Side-chain changes in a minibinder against a DUF1934 protein

The chemical problem at this site on a DUF1934 domain-containing protein from Eubacteriales was its mixed surface. Hydrophobic side chains and backbone hydrogen-bonding groups lay along its strands, bordered by loops that were acidic in some places and nonpolar in others. An 81-residue minibinder of three helices and a strand had to accommodate all of this. Nothing here was made or assayed, so every structure and binding effect is a prediction.

Target sequence: MEENVKISIVGMQESADGDAVEMITTGQYREKDGKLYLSYIDNLLDTENPVKTLIKADGDLVSIIRYGQKNTHLLFEKGVSHIVPYETPFGYMEVISHTQDVSLTPLEGGFDLKIDYQIELNRSDLGRNQLHVVAVPLKKDGSV

Starting binder: SPEEDRLLLRLARAAFAQFLLTAPPAELDKQLARFLERHPGKGFGSLSADDYDEIFAAVLRVALEKSEESGSPQKVRVRVR

The predicted pose of the binder on its target:
């Protein structure tokens, strides 16, 4: 059974001293077989070609999967490096993620997820970042 | 404003990670194409980290503009310390 949730996604570069980029949206939350699933549709930038994002947490293994005109799959697991070819019209970018930590705290009807990671893009080091995802239930009674 | 441009460049790598992981890839492809068109001497395989910062800052700028104008339930904002 899926539940409607409010989702906060914050990206913060470690060296940026607290400056961050925040996205707030809504989506669906589900628990199944001990795994946590969060999905949302992003059509802010292109209403005609929406992108569905699925975040799957299987313990401390986290997948972020995007479906749309192109599909991508990122994998985060503490101490693991993951190589992802990201296709562009000009060729692919080699995206390498190095995961330093994954911290998942289950919440009632959601979760709090922190991923500490480093990205290399075509061998350029983009530094250390944190992705912080919080999903909490939306109120169902329509209180205003 | 020049101050907003400097802020967006400083946050570009945080915006890249967030937008690559969470935002529509079509906008990234569009800004990459625009960057290469504006810099015809640069090839895709020779882009520097600073070039990528500029591309990602452009993606962030579009997302911020759309968030403010659309009334969309999806909001994007920058938090400064």
């Amino acid at each position: 059974m899926e539940e409607n949730v409010k989702i906060s996604i914050v990206g913060m570069q470690e060296s940026a001293d607290g400056d961050a980029v925040e996205m707030i949206t809504t989506g669906q939350y589900r628990e199944k077989d001990g795994k946590l699933y969060l999905s949302y549709i992003d059509n802010l930038l292109d209403t005609e070609n929406p992108v569905k994002t699925l975040i799957k947490a299987d313990g401390d293994l986290v997948s972020i999967i995007r479906y749309g005109q192109k599909n991508t799959h990122l994998l985060f697991e503490k101490g693991v490096s993951h190589i992802v070819p990201y296709e562009t019209p000009f060729g692919y970018m080699e995206v390498i993620s190095h995961t330093q930590d994954v911290s998942l705290t289950p919440l009632e009807g959601g979760f709090d997820l922190k991923i500490d990671y480093q990205i290399e893009l075509n061998r350029s080091d983009l530094g250390r970042n944190q992705l912080h995802v919080v999903a909490v239930p939306l109120k169902k009674d329509g209180s205003v | 404003s020049p101050e907003e441009d400097r802020l967006l460049l400083r946050l570009a790598r945080a915006a890249f990670a967030q937008f690559l992981l969470t935002a529509p890839p079509a906008e990234l492809d569009k800004q990459l194409a625009r960057f290469l068109e504006r810099h015809p001497g640069k090839g895709f395989g020779s882009l520097s980290a600073d070039d990528y910062d500029e591309i990602f800052a452009a993606v962030l700028r579009v997302a911020l503009e759309k968030s403010e104008e659309s009334g969309s339930p999806q909001k994007v904002r920058v938090r400064v310390r």

Each mutant was compared with the template, meaning the best design up to that point. Its changes were carried forward only if it ranked higher.

Arg77Val, in the binder's strand, left predicted affinity about the same. Valine gave up the salt bridge to the target's Glu22 but kept the packing and backbone pairing with it. The binder's Arg79 took over the salt bridge, which may have compensated.

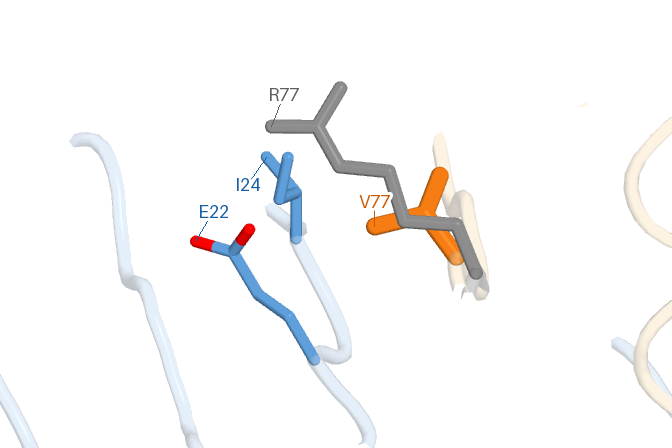
Arg77Val beside target Glu22 and Ile24, with the old side chain gray, the new one orange and target residues blue. In every panel, a dashed line is a polar contact in that particular model; a bond that most other predictions lack is treated as absent in the text.

Thr22Lys in helix 1 with Ala33Glu in helix 2 ranked level with the template. Lysine lost threonine's packing on the target's Ile9 but still reached Met23 and kept the backbone hydrogen bond to Arg66. Glutamate lay against the target's Phe90, as alanine had.

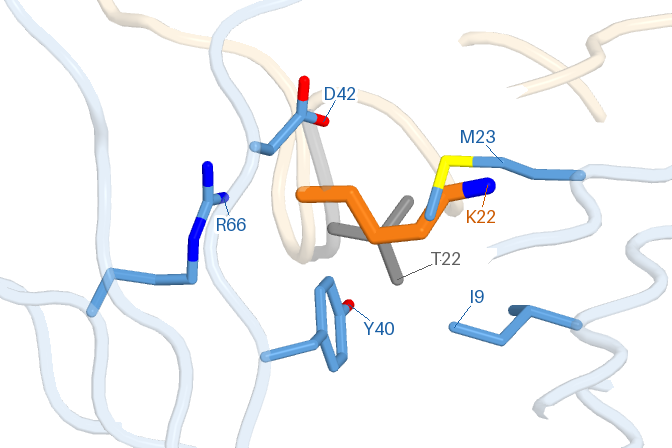
Thr22Lys with target Ile9, Met23, Tyr40, Asp42 and Arg66.

Lys75Thr made no real difference to the prediction. This strand position paired with the target's Ile24 through the backbone, which threonine did equally well.

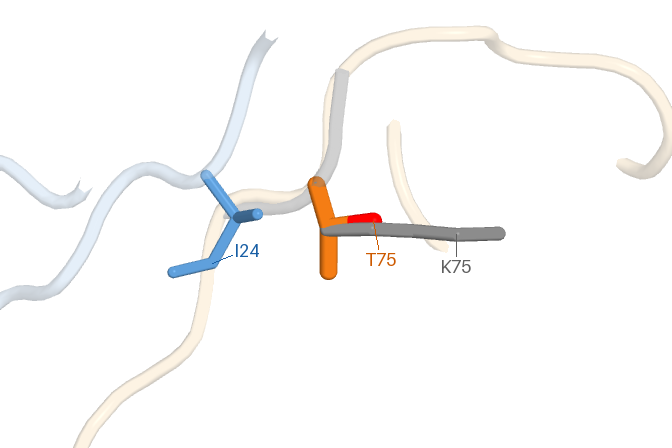
Lys75Thr next to target Ile24.

Phe56Met, in helix 3, was neither favored nor disfavored by the calculation. The ring had rested on the target's Leu121, while methionine found no lasting contact, suggesting that this packing contributed little.

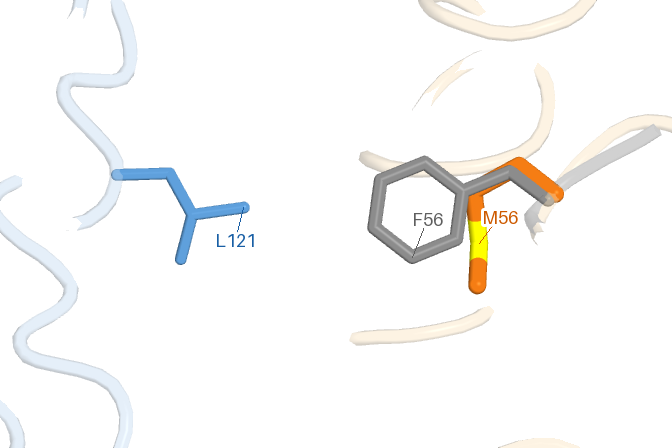
Phe56Met near target Leu121.

With Ala63Glu, also in helix 3, predicted affinity held steady. Both residues touched the target's Leu45, and glutamate could presumably do so with its charge pointing toward water.

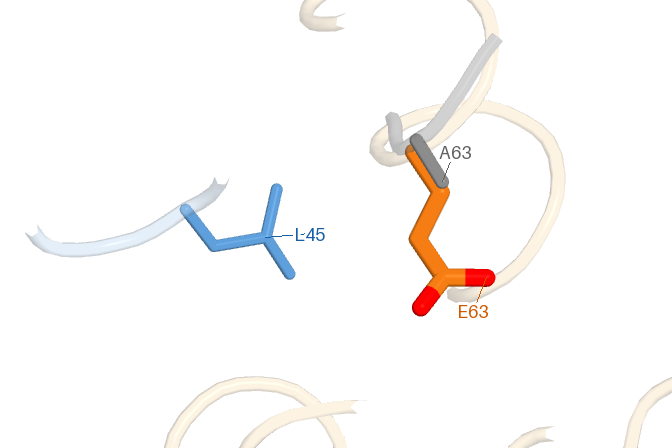
Ala63Glu beside target Leu45.

Gln18Leu in helix 1 with Asp29Tyr in helix 2 came out ahead in the prediction and became the template. Glutamine had hydrogen-bonded to the backbone of the target's Ile9 and Gly11 and touched Val21, whereas leucine packed against Ile9, Val21 and Met23. Aspartate had formed a salt bridge with the target's Lys70 and touched Pro89. Tyrosine instead lay along Thr88 and Pro89 and hydrogen-bonded to the Glu87 backbone. Better burial of nonpolar surface was a plausible reason, but neither change was tested alone.

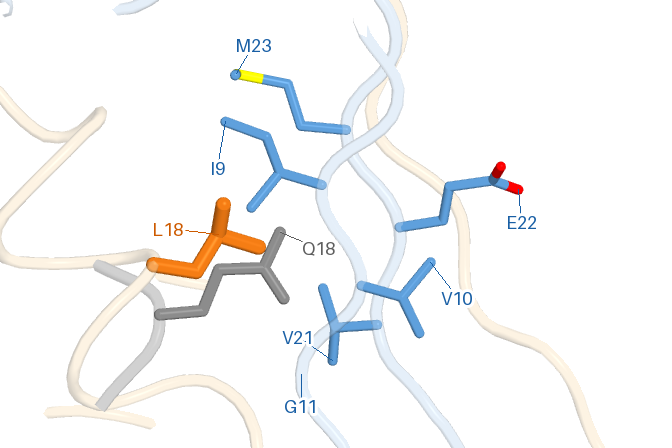
Gln18Leu among target Ile9, Gly11, Val21 and Met23.

Val62Leu ranked about the same as this new template. The longer side chain in helix 3 met the same partner, the target's Leu45, and its extra carbon apparently added little.

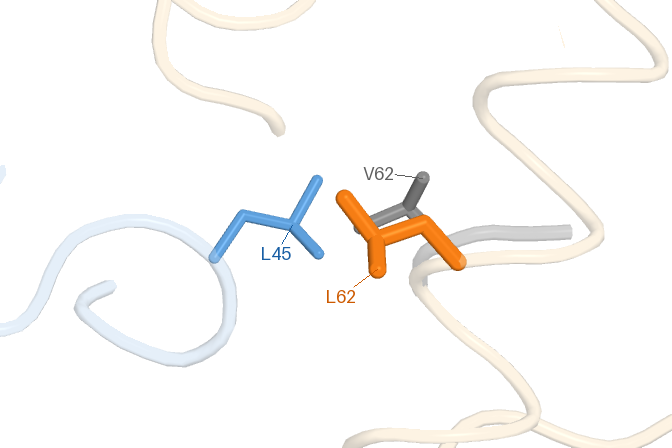
Val62Leu against target Leu45.

Predicted affinity was essentially unchanged by Tyr29His. Histidine reproduced both the hydrogen bond to the target's Glu87 backbone and the packing on Thr88 and Pro89, so a smaller polar ring seemed sufficient.

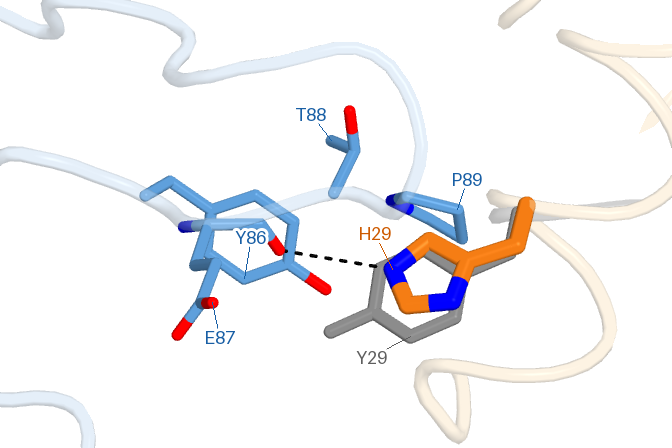
Tyr29His with target Tyr86, Glu87, Thr88 and Pro89.

Ala14Lys in helix 1 with Arg81His at the C-terminus drew level in the prediction. Lysine kept alanine's contact with the target's Met12 and exchanged Gly11 for Gln13 and Asp19. Histidine retained arginine's contact with the target's Gly18 and its backbone hydrogen bond to Asp19, but no longer touched Asp17.

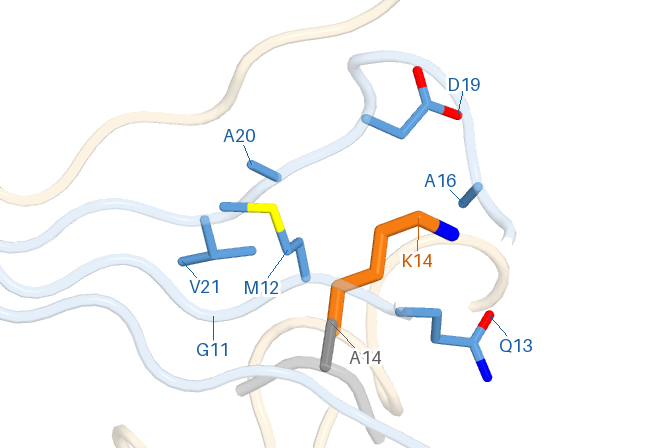
Ala14Lys near target Gly11, Met12, Gln13 and Asp19.

Arg13His with Leu18Tyr, both in helix 1, left the ranking much as it was. Histidine stayed on the target's Leu126 and let go of Gln13. Tyrosine lost leucine's packing on the target's Ile9, Val21 and Met23 without settling against anything else. New contacts elsewhere, including the binder's Leu21 on the target's Leu74, may have offset that loss.

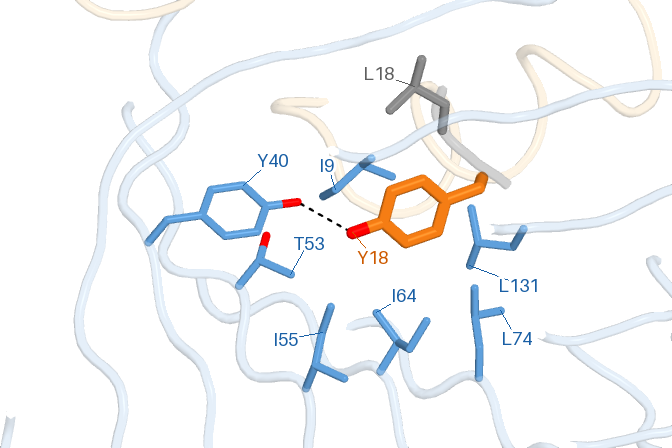
Leu18Tyr with target Ile9, Tyr40, Thr53, Ile55, Ile64, Leu74 and Leu131.

Ala23Ser with Arg81Asn raised predicted affinity, and both changes entered the template. In the loop after helix 1, serine kept alanine's backbone hydrogen bond to the target's Arg66 and added a hydrogen bond to Asp42. Asparagine preserved arginine's contacts with the target's Asp17, Gly18 and Asp19 and added a hydrogen bond to the Asp17 backbone. Short, neutral donors may have suited these acidic patches, although the credit could not be divided between them.

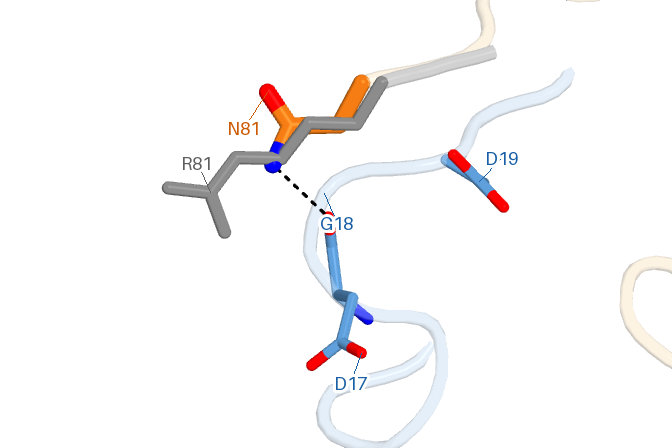
Arg81Asn beside target Asp17, Gly18 and Asp19.

The calculation showed no real preference between the template and Tyr29Arg with Arg77Lys. At position 29, arginine still touched the target's Pro89 but lost Thr88 and the Glu87 hydrogen bond. Lysine conserved the strand pairing and salt bridge with the target's Glu22. The bond from the binder's Ser23 to the target's Asp42 also disappeared, without evident net cost.

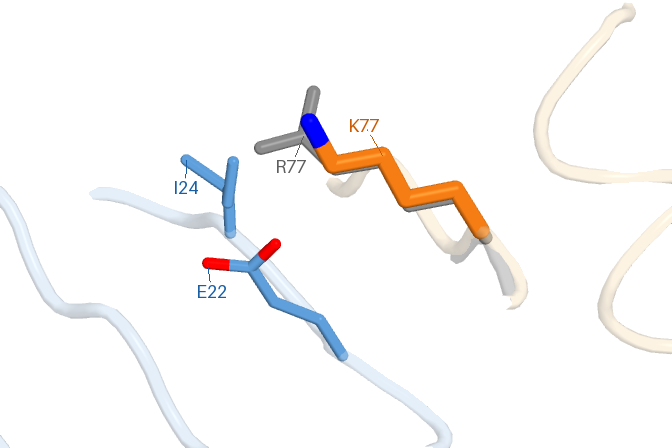
Arg77Lys beside target Glu22 and Ile24.

Pro73Asp, in the loop before the binder's strand, had no appreciable effect on predicted affinity. Both side chains only grazed the target's Ile24 and Thr25, so there was probably little to gain or lose.

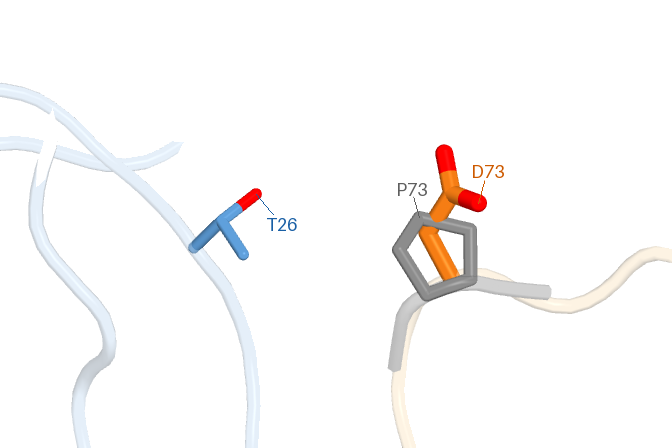
Pro73Asp near target Thr26.

Phe19Leu with Phe44Arg ranked far lower. Position 19, in helix 1, hardly reached the target's Arg66 with either residue. Phe44, in the loop between helices 2 and 3, had spread across the target's Phe90, Gly91, Tyr92 and Met93, while arginine held only Phe90, through packing and a backbone hydrogen bond. The binder's Ser23 and Pro24 also lost contact with the target's Asp42. Replacing a ring with a charge on a hydrophobic patch was the likelier cause, though a structural role for Phe19 could not be excluded.

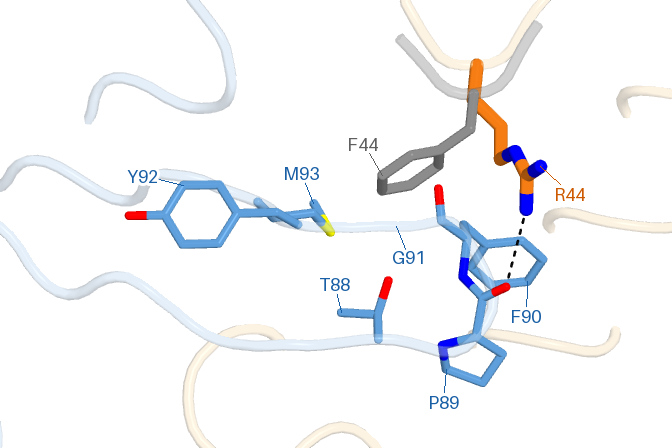
Phe44Arg against the target stretch from Thr88 to Met93.

For Tyr29Gln with Val76Arg, predicted affinity fell sharply. Of tyrosine's partners on the target, glutamine kept only Pro89. Val76, in the binder's strand, had packed against the target's Met23 and Leu44, but arginine left both and merely brushed Glu22. Contacts with the target's Asp42 slipped again. Because the Tyr29Arg mutant had tolerated similar losses at position 29 and at Asp42, suspicion fell mainly on Val76Arg, although it was not tested alone.

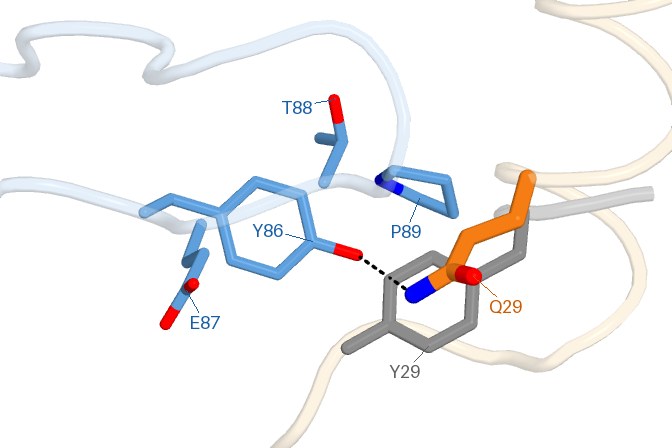
Tyr29Gln with target Tyr86, Glu87, Thr88 and Pro89.

Phe16Gln, in helix 1, was favored by the calculation and became the template. The ring had been only loosely near the target's Val95, Ile119, Leu121 and Leu126, whereas glutamine packed on Leu126. The binder's Ala15, Leu18 and Leu21 also gained packing on the target's Val21, Met23 and Phe76, respectively, while its Ser23 and Gln74 lost hydrogen bonds. A slimmer side chain may have let the helix seat better.

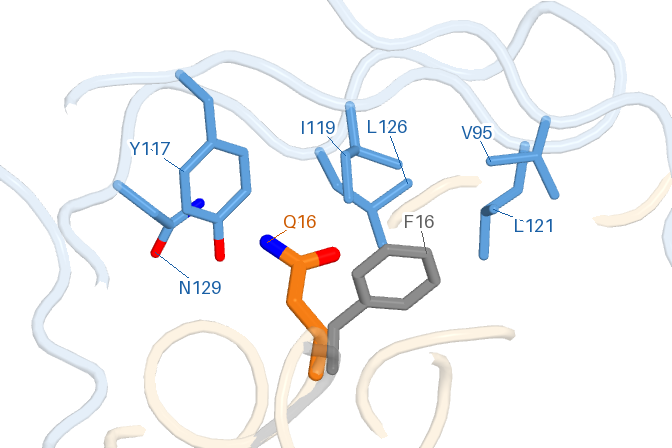
Phe16Gln among target Val95, Tyr117, Ile119, Leu121, Leu126 and Asn129.

Leu28Ile with Lys75Phe came out neither ahead nor behind in the prediction. In helix 2, isoleucine lost leucine's contact with the target's Tyr86. Phenylalanine kept the strand pairing with the target's Ile24 and added packing on it. The effects may have cancelled, or both may have been small.

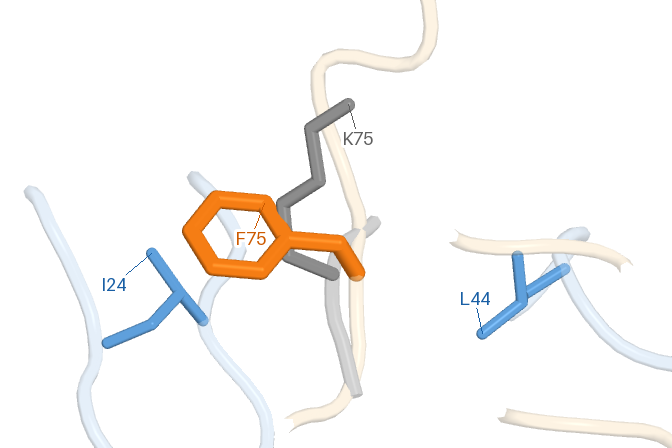
Lys75Phe with target Ile24 and Leu44.

The best design overall was the Phe16Gln mutant, which also carried Gln18Leu, Ala23Ser, Asp29Tyr and Arg81Asn. It ranked far higher than the starting binder, and its interface was predicted with confidence.

Final binder: SPEEDRLLLRLARAAQALFLLTSPPAELYKQLARFLERHPGKGFGSLSADDYDEIFAAVLRVALEKSEESGSPQKVRVRVN

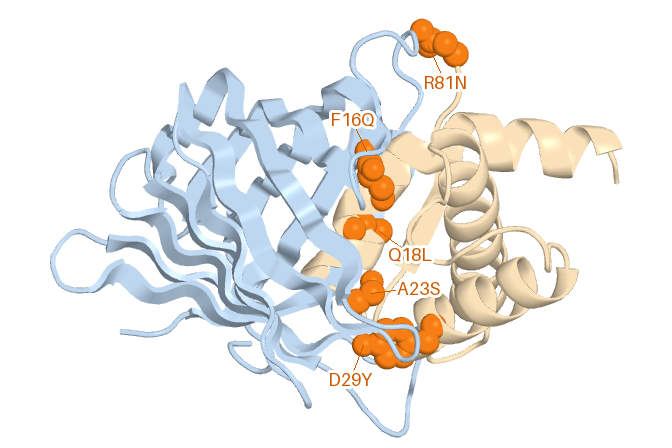
The whole final complex, with the target pale blue, the binder pale orange and side chains that differ from the start as orange spheres.

The predictions favored a binder that covered this target's hydrophobic patches, with an aromatic ring at position 44 against the target's Phe90 to Met93 and a compact nonpolar residue at 76 against its Met23 and Leu44. Arginine at either position looked like the thing to avoid, though the evidence came from double mutants. Helix 1 placed Leu21 on the target's Ile64, Leu74 and Phe76 and Leu18 on Met23, and it scored better with glutamine than with a loosely seated ring at 16.

The binder's strand paired with the target's Ala20, Glu22 and Ile24 through the backbone and tolerated varied side chains at 75 and 77. At position 29, tyrosine or histidine could both pack and hydrogen-bond along the target's Glu87 to Pro89, although those contacts were not all essential. Near the acidic patches, the calculation favored the small, neutral polar pair of Ser23 and Asn81.